# Fitting a minibinder to a cyanobacterial L,D-transpeptidase domain

How do you grip a surface that mixes exposed charges with aromatic rings? Charged groups need partners to compensate for the water they lose, while rings need close, complementary packing. That was the problem facing an 81-residue minibinder on an L,D-TPase catalytic domain-containing protein from Cyanobacteriota. All structures here were modelled, and all effects on binding were predicted from those models rather than measured.

The target: MQSWIRCSRICTGAVLIMAALVSWLPPTTADPTSATASAASVNNNSITIAQQTSQPRRIEIDLSEQRLRAWEGEEIVYSFRISTGKRLTPTPTGKFRINSKYRTDRMRGRGYDIPDVPYTMYFHRGYAIHGAYWHNRFGTPVSHGCVNLPVKQARKLYNWSSVGTLVVVRR

The starting binder: QEEEDEEELAYLRQLAEILLDPDVSEATSREIRRYVRRRIRSRNPSDDLLEMYYDLMFLIADKYGAEFFALPDDEDDRRRQ

Computed backbone of the complex, before any changes:
């Protein structure tokens, strides 16, 4: 079989072109909350770790604003534009918890079968927060009920969240 | 592993150049999609590679529409599931 993709490639400056095409991808680096390093007071590192347990983490989804906020205690860590369910296939409201996570997942339902869905975080039945590589309509409810993020932002949320992280969906 | 990832990233940039060419054939784009889907599923790539794979998938979806990825699966997909 001919290897048309693997034919000898002329060196190209593809890197610059890809950067321009993914201009919607540049992440705003998370706020630099400097950890206070107190070298003089670290006498028993295991006790210090137990006292500095993580701030409670939750995900808040505002359906009317089409925005997701990730919280650590009272601090917003992330604020992302999202796309949630359409009027006839709404995203459920309520308080939920992430129950499973997959770096890649296949999503099937009536009228769709989308392979290789990135950074999937299920929180209720078949509803999930995930990356969406097939559209860029964030800010508009276009899904069958799941919460869509741009792929780069889904990576950030996925790596930040854990199974059991609270998910609050509200209007 | 770093060396292999750098080589793959360079190859993926070449594939992006092909997809950005307005004269690229749909058949070529299908082969690129097939390659990218195989790498996502069989290699468990690093997050940096995974983002690049999905950048390529978006380029294809932008050119041909999201239904380009919908059912039915091609024969290779069915056999590997």
């Amino acid at each position: 079989m001919q290897s048309w993709i693997r034919c000898s490639r002329i060196c190209t400056g593809a890197v610059l072109i890809m950067a321009a095409l993914v201009s919607w991808l540049p992440p705003t680096t998370a706020d630099p909350t400097s950890a206070t390093a107190s070298a003089a007071s670290v006498n028993n590192n295991s006790i210090t770790i137990a006292q500095q347990t993580s701030q409670p983490r939750r995900i808040e989804i505002d359906l009317s604003e089409q925005r997701l906020r990730a919280w650590e205690g009272e601090e917003i860590v992330y604020s992302f534009r999202i796309s949630t369910g359409k009027r006839l296939t709404p995203t459920p409201t309520g308080k939920f918890r992430i129950n499973s996570k997959y770096r890649t997942d296949r999503m099937r339902g009536r009228g769709y079968d989308i392979p290789d869905v990135p950074y999937t975080m299920y929180f209720h039945r078949g509803y999930a927060i995930h990356g969406a590589y097939w559209h860029n309509r964030f800010g508009t409810p276009v899904s069958h009920g799941c919460v869509n993020l741009p792929v780069k932002q889904a990576r950030k949320l996925y790596n930040w969240s854990s199974v059991g992280t609270l998910v609050v969906v509200r209007r | 592993q770093e060396e292999e990832d750098e080589e793959e990233l360079a190859y993926l940039r070449q594939l992006a150049e092909i997809l950005l060419d307005p004269d690229v054939s749909e058949a070529t784009s299908r082969e690129i999609r097939r390659y990218v889907r195989r790498r996502i599923r069989s290699r468990n790539p690093s997050d940096d590679l995974l983002e690049m794979y999905y950048d390529l998938m978006f380029l294809i979806a932008d050119k041909y529409g999201a239904e380009f990825f919908a059912l039915p699966d091609d024969e290779d997909d069915r056999r590997r599931q």

At the outset, the binder's second helix offered Arg37 to the target's Asp116. Its third helix set Asp47, Asp48 and Glu51 against the target's Arg155, and Tyr54 among the target's Asp116, Pro118, Tyr133 and Val151. Each candidate was made by mutating the running best and was compared with it.

## 1. E31Y and D47S

With E31Y and D47S, the candidate ranked lower. The binder's Glu31, in helix 2, had made no steady contact, but Asp47, in helix 3, had formed salt bridges with the target's Arg103 and Arg155 and hydrogen bonds with Tyr119 and Asn159. The mutant could not be placed reliably. Losing that charge may have mattered here, although Tyr31 could also have been responsible.

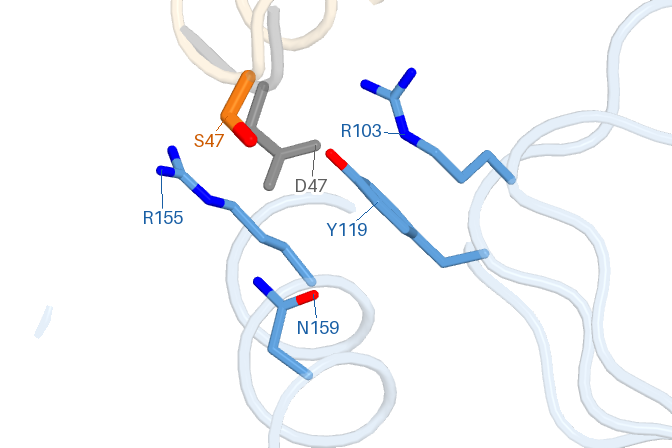
D47S overlaid on the earlier pose near Arg103, Tyr119, Arg155 and Asn159, with the old side chain gray, the new one orange and target residues blue. The close-ups each come from a single predicted structure, whose polar contacts are dashed; some don't hold up in repeat predictions, and the text doesn't count them.

## 2. L71I

L71I left predicted affinity about level. Neither isomer at this binder loop position touched the target consistently. The pose shifted and the binder's Leu50 reached the target's Arg103, to no evident benefit, so the starting design stayed.

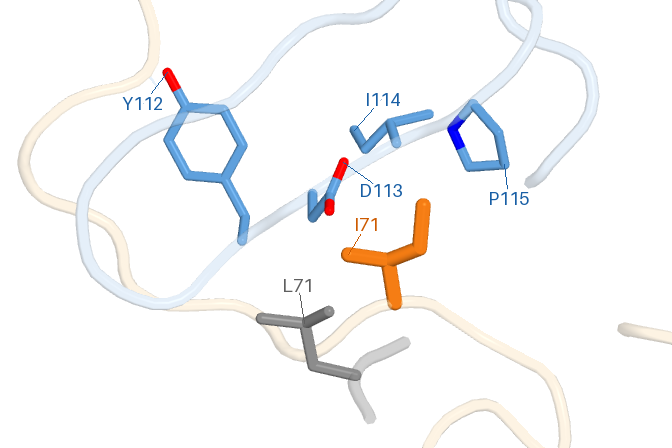
L71I beside the target's Tyr112, Asp113, Ile114 and Pro115.

## 3. F58W

F58W ranked about the same and was not kept. In helix 3, Phe58 had rested against the target's Asn136, whereas the larger tryptophan met Trp134 in a different pose. One contact had apparently been traded for another of similar worth.

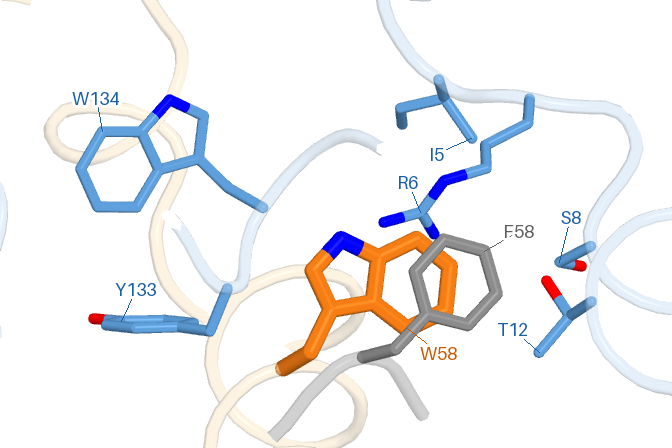
F58W with nearby target residues, including Tyr133 and Trp134.

## 4. E31Q and F58Y

Together, E31Q and F58Y had a neutral predicted effect. The binder's position 31 remained off the interface. Tyr58 hydrogen-bonded to the target's Asn136 and extended its packing to Trp4, Tyr133 and His135. However, the pose shifted and the binder's Asp47 lost its salt bridge to the target's Arg155, perhaps cancelling any gain. Neither mutation was retained.

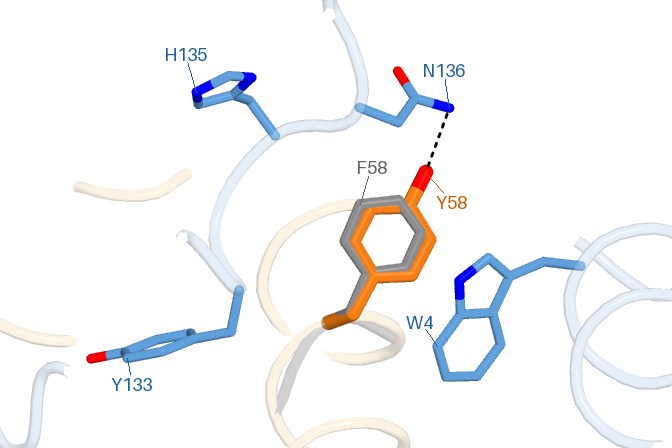
F58Y among the target's Trp4, Tyr133, His135 and Asn136.

## 5. I40P and E51D

The candidate carrying I40P and E51D underperformed in silico. The binder's Ile40 had lain against the target's Asp116, while Glu51 had touched Lys152 and formed a salt bridge with Arg155. Afterwards, no dependable binding mode emerged. Proline lacks a backbone NH and may have disrupted helix 2, whereas aspartate preserved the charge, but the two effects were not separated.

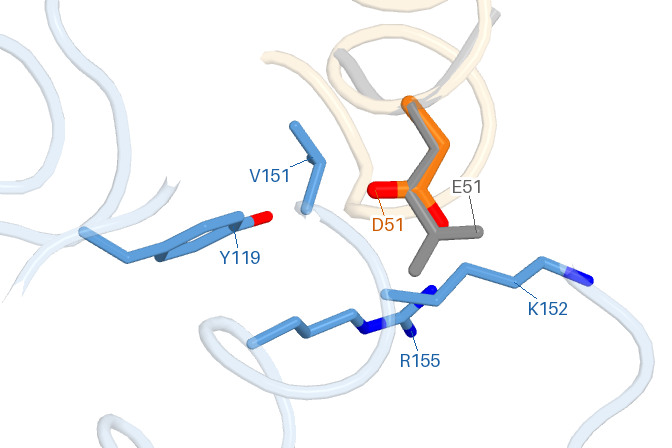
E51D overlaid on the earlier pose near the target's Tyr119, Val151, Lys152 and Arg155.

## 6. L15E

L15E made little difference to the ranking. This helix 1 position had no lasting target contact as either leucine or glutamate. In a shifted pose, the binder's Phe69 gained the target's Pro115, while its Ile40 and Phe58 lost contacts. The starting design remained the running best.

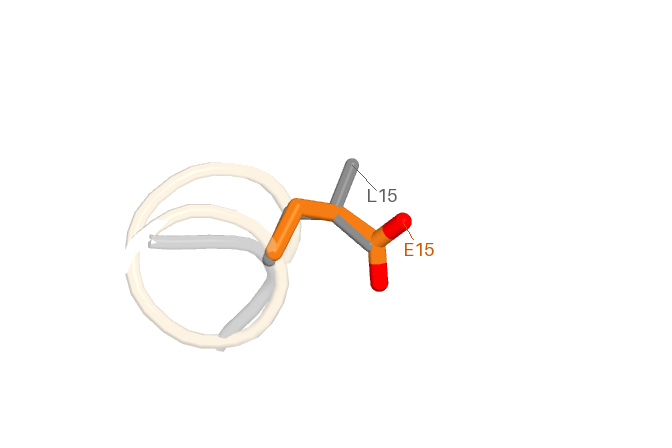
L15E, with no target residue near enough to draw.

## 7. L20K and M57Y

Predicted affinity rose with L20K and M57Y. Position 20, in helix 1, stayed clear of the target. In helix 3, Met57 had touched only the target's Tyr133; Tyr57 kept that contact, reached Asp116 and hydrogen-bonded to it. A ring tipped with a hydroxyl suits neighbouring aromatic and acidic groups, which made tyrosine the likelier contributor, though it was not tested alone. Both mutations entered the running best.

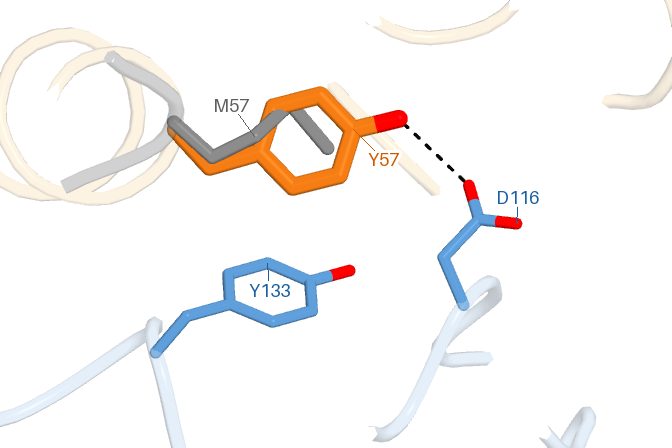
M57Y with the target's Asp116 and Tyr133.

## 8. Y57A and F58Y

For Y57A with F58Y, the predicted effect was negative. The binder's Ala57 still touched the target's Tyr133 but could not reach Asp116, which also lost its salt bridge with the binder's Arg37. Tyr58 added contact with the target's Tyr133 and a hydrogen bond to Asn136, seemingly too little to compensate.

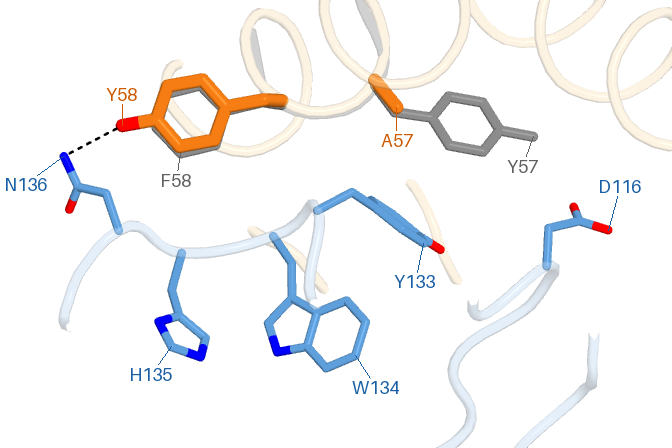
Y57A and F58Y near the target's Asp116, Tyr133, Trp134, His135 and Asn136.

## 9. Y57V

On its own, Y57V ranked lower. Valine retained contact with the target's Tyr133 but gave up both packing and hydrogen bonding with Asp116. The binder's Ala61 and Phe69 also lost contacts, although its Asp55 gained a salt bridge to the target's Lys152. This single mutation suggested that a small hydrophobic group could not replace tyrosine's reach and hydroxyl.

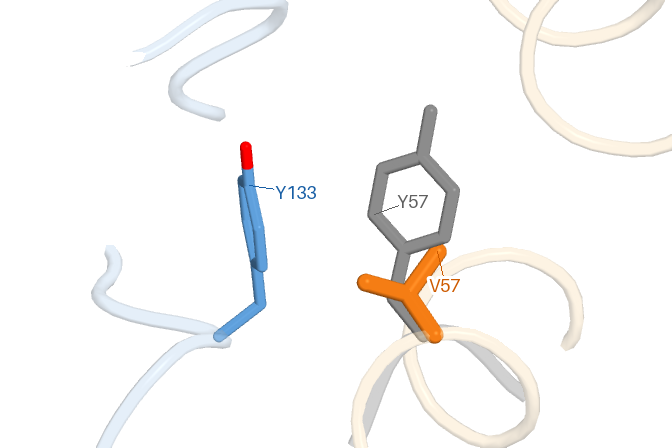
Y57V beside the target's Tyr133.

## 10. Y57M and K63R

Predicted affinity fell when Y57M was paired with K63R. Binder position 63, in helix 3, had no steady partner before or after. Methionine, though long and flexible, touched only the target's Tyr133 and offered Asp116 no hydrogen bond, which plausibly explained the decline.

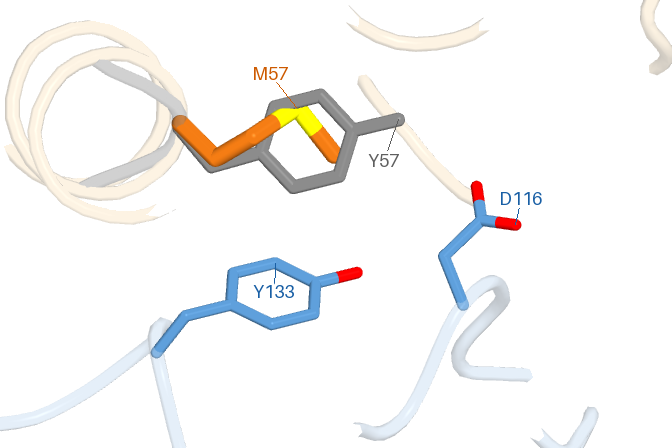
Y57M with the target's Asp116 and Tyr133.

## 11. Y57M and A66P

Y57M combined with A66P underperformed in silico. The binder's Met57 again lacked the link to the target's Asp116. In the loop after helix 3, Ala66 had rested on the target's Trp134, which Pro66 only grazed. Either loss could have contributed, and the running best kept Tyr57 and Ala66.

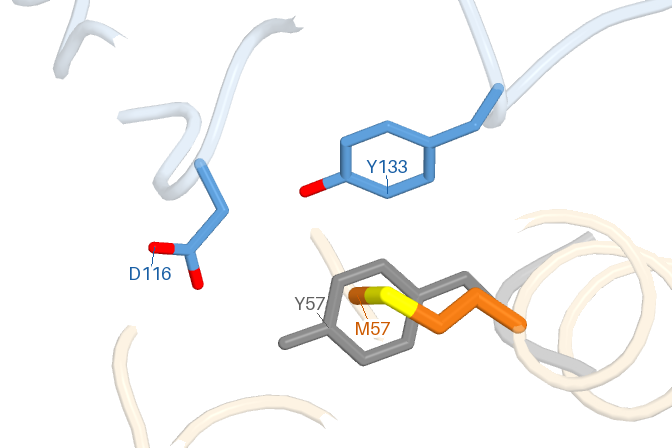
Y57M near the target's Asp116 and Tyr133.

## 12. R41Y

R41Y ranked far higher. In the running best, Arg41 of helix 2 had formed a salt bridge with the target's Asp116. Tyrosine replaced this with a hydrogen bond and lay against both Asp116 and Thr104. The binder's Arg37 also settled against that aspartate as Ile40 withdrew. A rigid ring probably filled this space better than a flexible arginine while still satisfying the carboxylate. Tyr41 was carried forward.

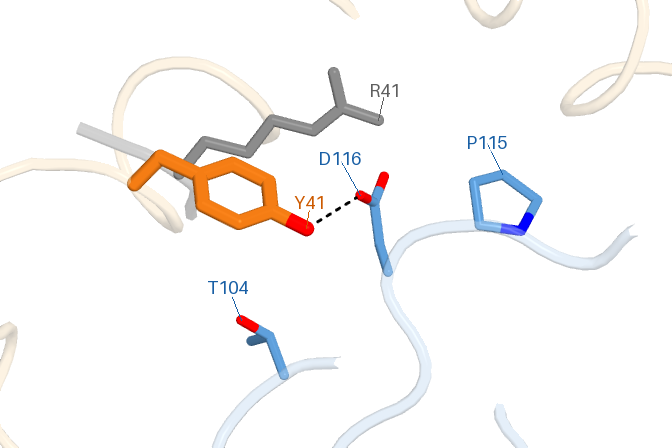
R41Y with the target's Thr104, Pro115 and Asp116.

## 13. L50M and E51D

The predicted effect of L50M and E51D was positive. In helix 3, Leu50 had contacted the target's Tyr119, whereas Met50 lay against Arg103. The shorter Asp51 preserved glutamate's contacts with the target's Lys152 and Arg155, including the salt bridge to the latter.

As the pose shifted, the binder's Tyr41 gained a hydrogen bond to the target's Thr104, while its Asp47, Asp48 and Ala61 each lost an interaction. These exchanges did not clearly explain the gain, and neither mutation could be credited alone. Both were kept, and Asp51's success here pointed further to proline as the trouble in candidate 5.

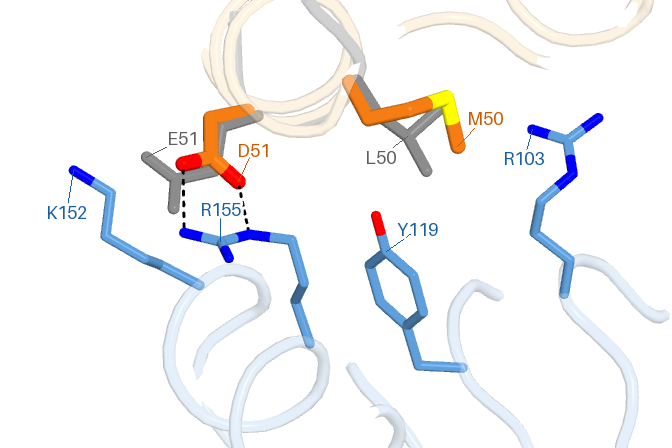
L50M and E51D near the target's Arg103, Tyr119, Lys152 and Arg155.

## 14. Y11F and I32V

With Y11F and I32V, the ranking barely moved. Tyr11, in helix 1, had touched the target's Ile10 and Ala14 and hydrogen-bonded to the Ile10 backbone. Phenylalanine held none of these contacts, and binder position 32, in helix 2, had none either way. New contacts from the binder's Ala61 and Ala66 to the target's Trp134 may have offset the losses. The pair was not adopted.

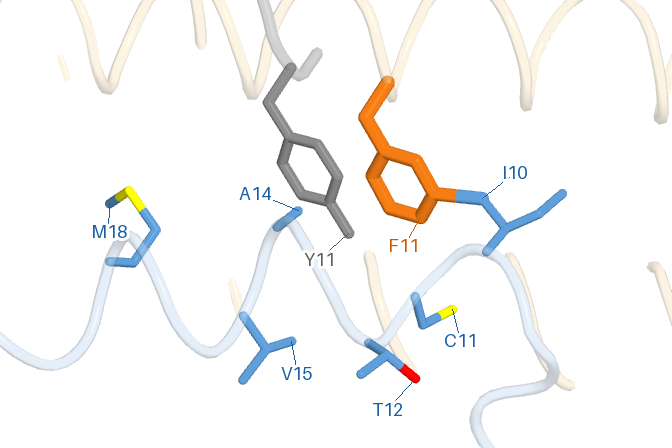
Y11F near the target's Ile10, Ala14, Val15 and Met18.

## 15. Y11L and A61W

Y11L and A61W left predicted affinity essentially unchanged. Leucine also surrendered the binder's contacts at position 11. In helix 3, Ala61 had just brushed the target's Tyr133 and Trp134, while Trp61 pressed against both and Ile114. The pose was different, however, and the added bulk brought no net advantage, so the running best stood.

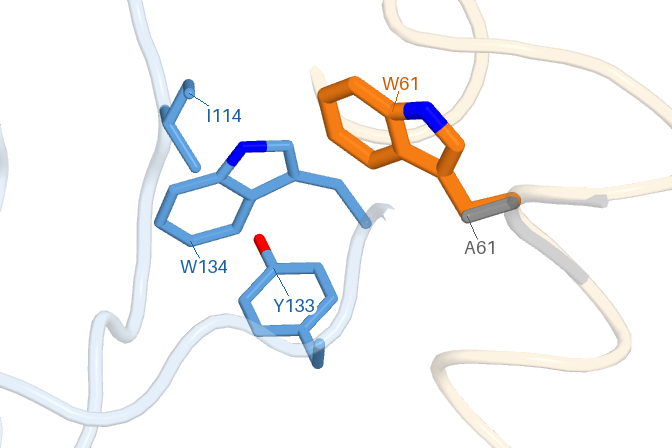
A61W among the target's Ile114, Tyr133 and Trp134.

## 16. D23E and D47S

The candidate with D23E and D47S performed comparably in silico. Binder loop position 23 remained without a target partner. Ser47 still touched the target's Arg155 but lost aspartate's salt bridge to it and hydrogen bond to Asn159. A new salt bridge between the binder's Asp55 and the target's Lys152 may have compensated. Asp47 stayed in the running best, but it appeared dispensable in this background.

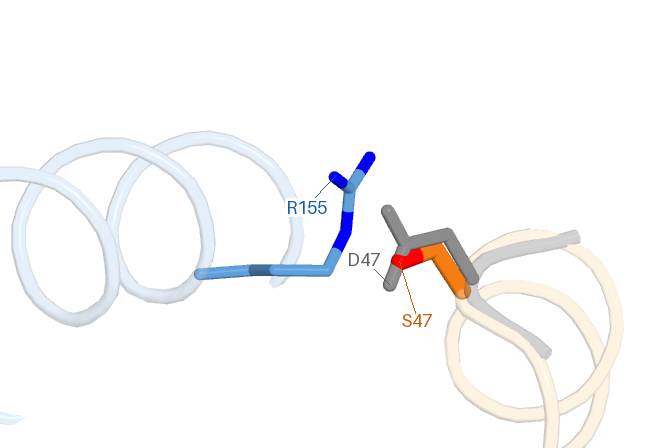
D47S beside the target's Arg155.

## The resulting design

Candidate 13 was the overall best, carrying L20K, R41Y, L50M, E51D and M57Y. It ranked far higher than the start, and its interface was modelled with confidence.

Its sequence: QEEEDEEELAYLRQLAEILKDPDVSEATSREIRRYVRRRIYSRNPSDDLMDMYYDLYFLIADKYGAEFFALPDDEDDRRRQ

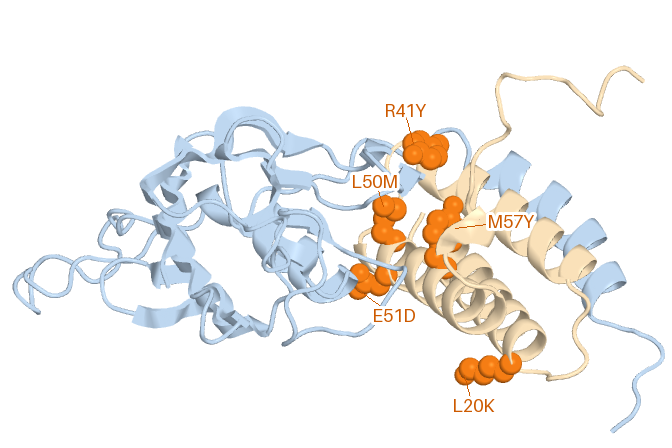
The whole final complex, with the target pale blue, the binder pale orange and side chains changed from the start as orange spheres.

## What this target wanted

Above all, the predictions favored surrounding the target's Asp116 with tyrosines that could both pack and hydrogen-bond. The binder's Tyr41 linked it to the target's Thr104, and Tyr57 linked it to Tyr133. The binder's Tyr54, never mutated, bonded to the same aspartate's backbone, while Arg33 and Arg37 supplied salt bridges.

Facing the target's Lys152 and Arg155, the favored design kept an acid at binder position 51, with the acid at 47 seemingly less essential. Its Met50 covered the target's Arg103. Position 58 tolerated each aromatic tried, and extra contacts from positions 58 or 61 yielded no net predicted gain.

The predictions argued against alanine, valine or methionine at binder position 57 and, more tentatively, against proline within helix 2.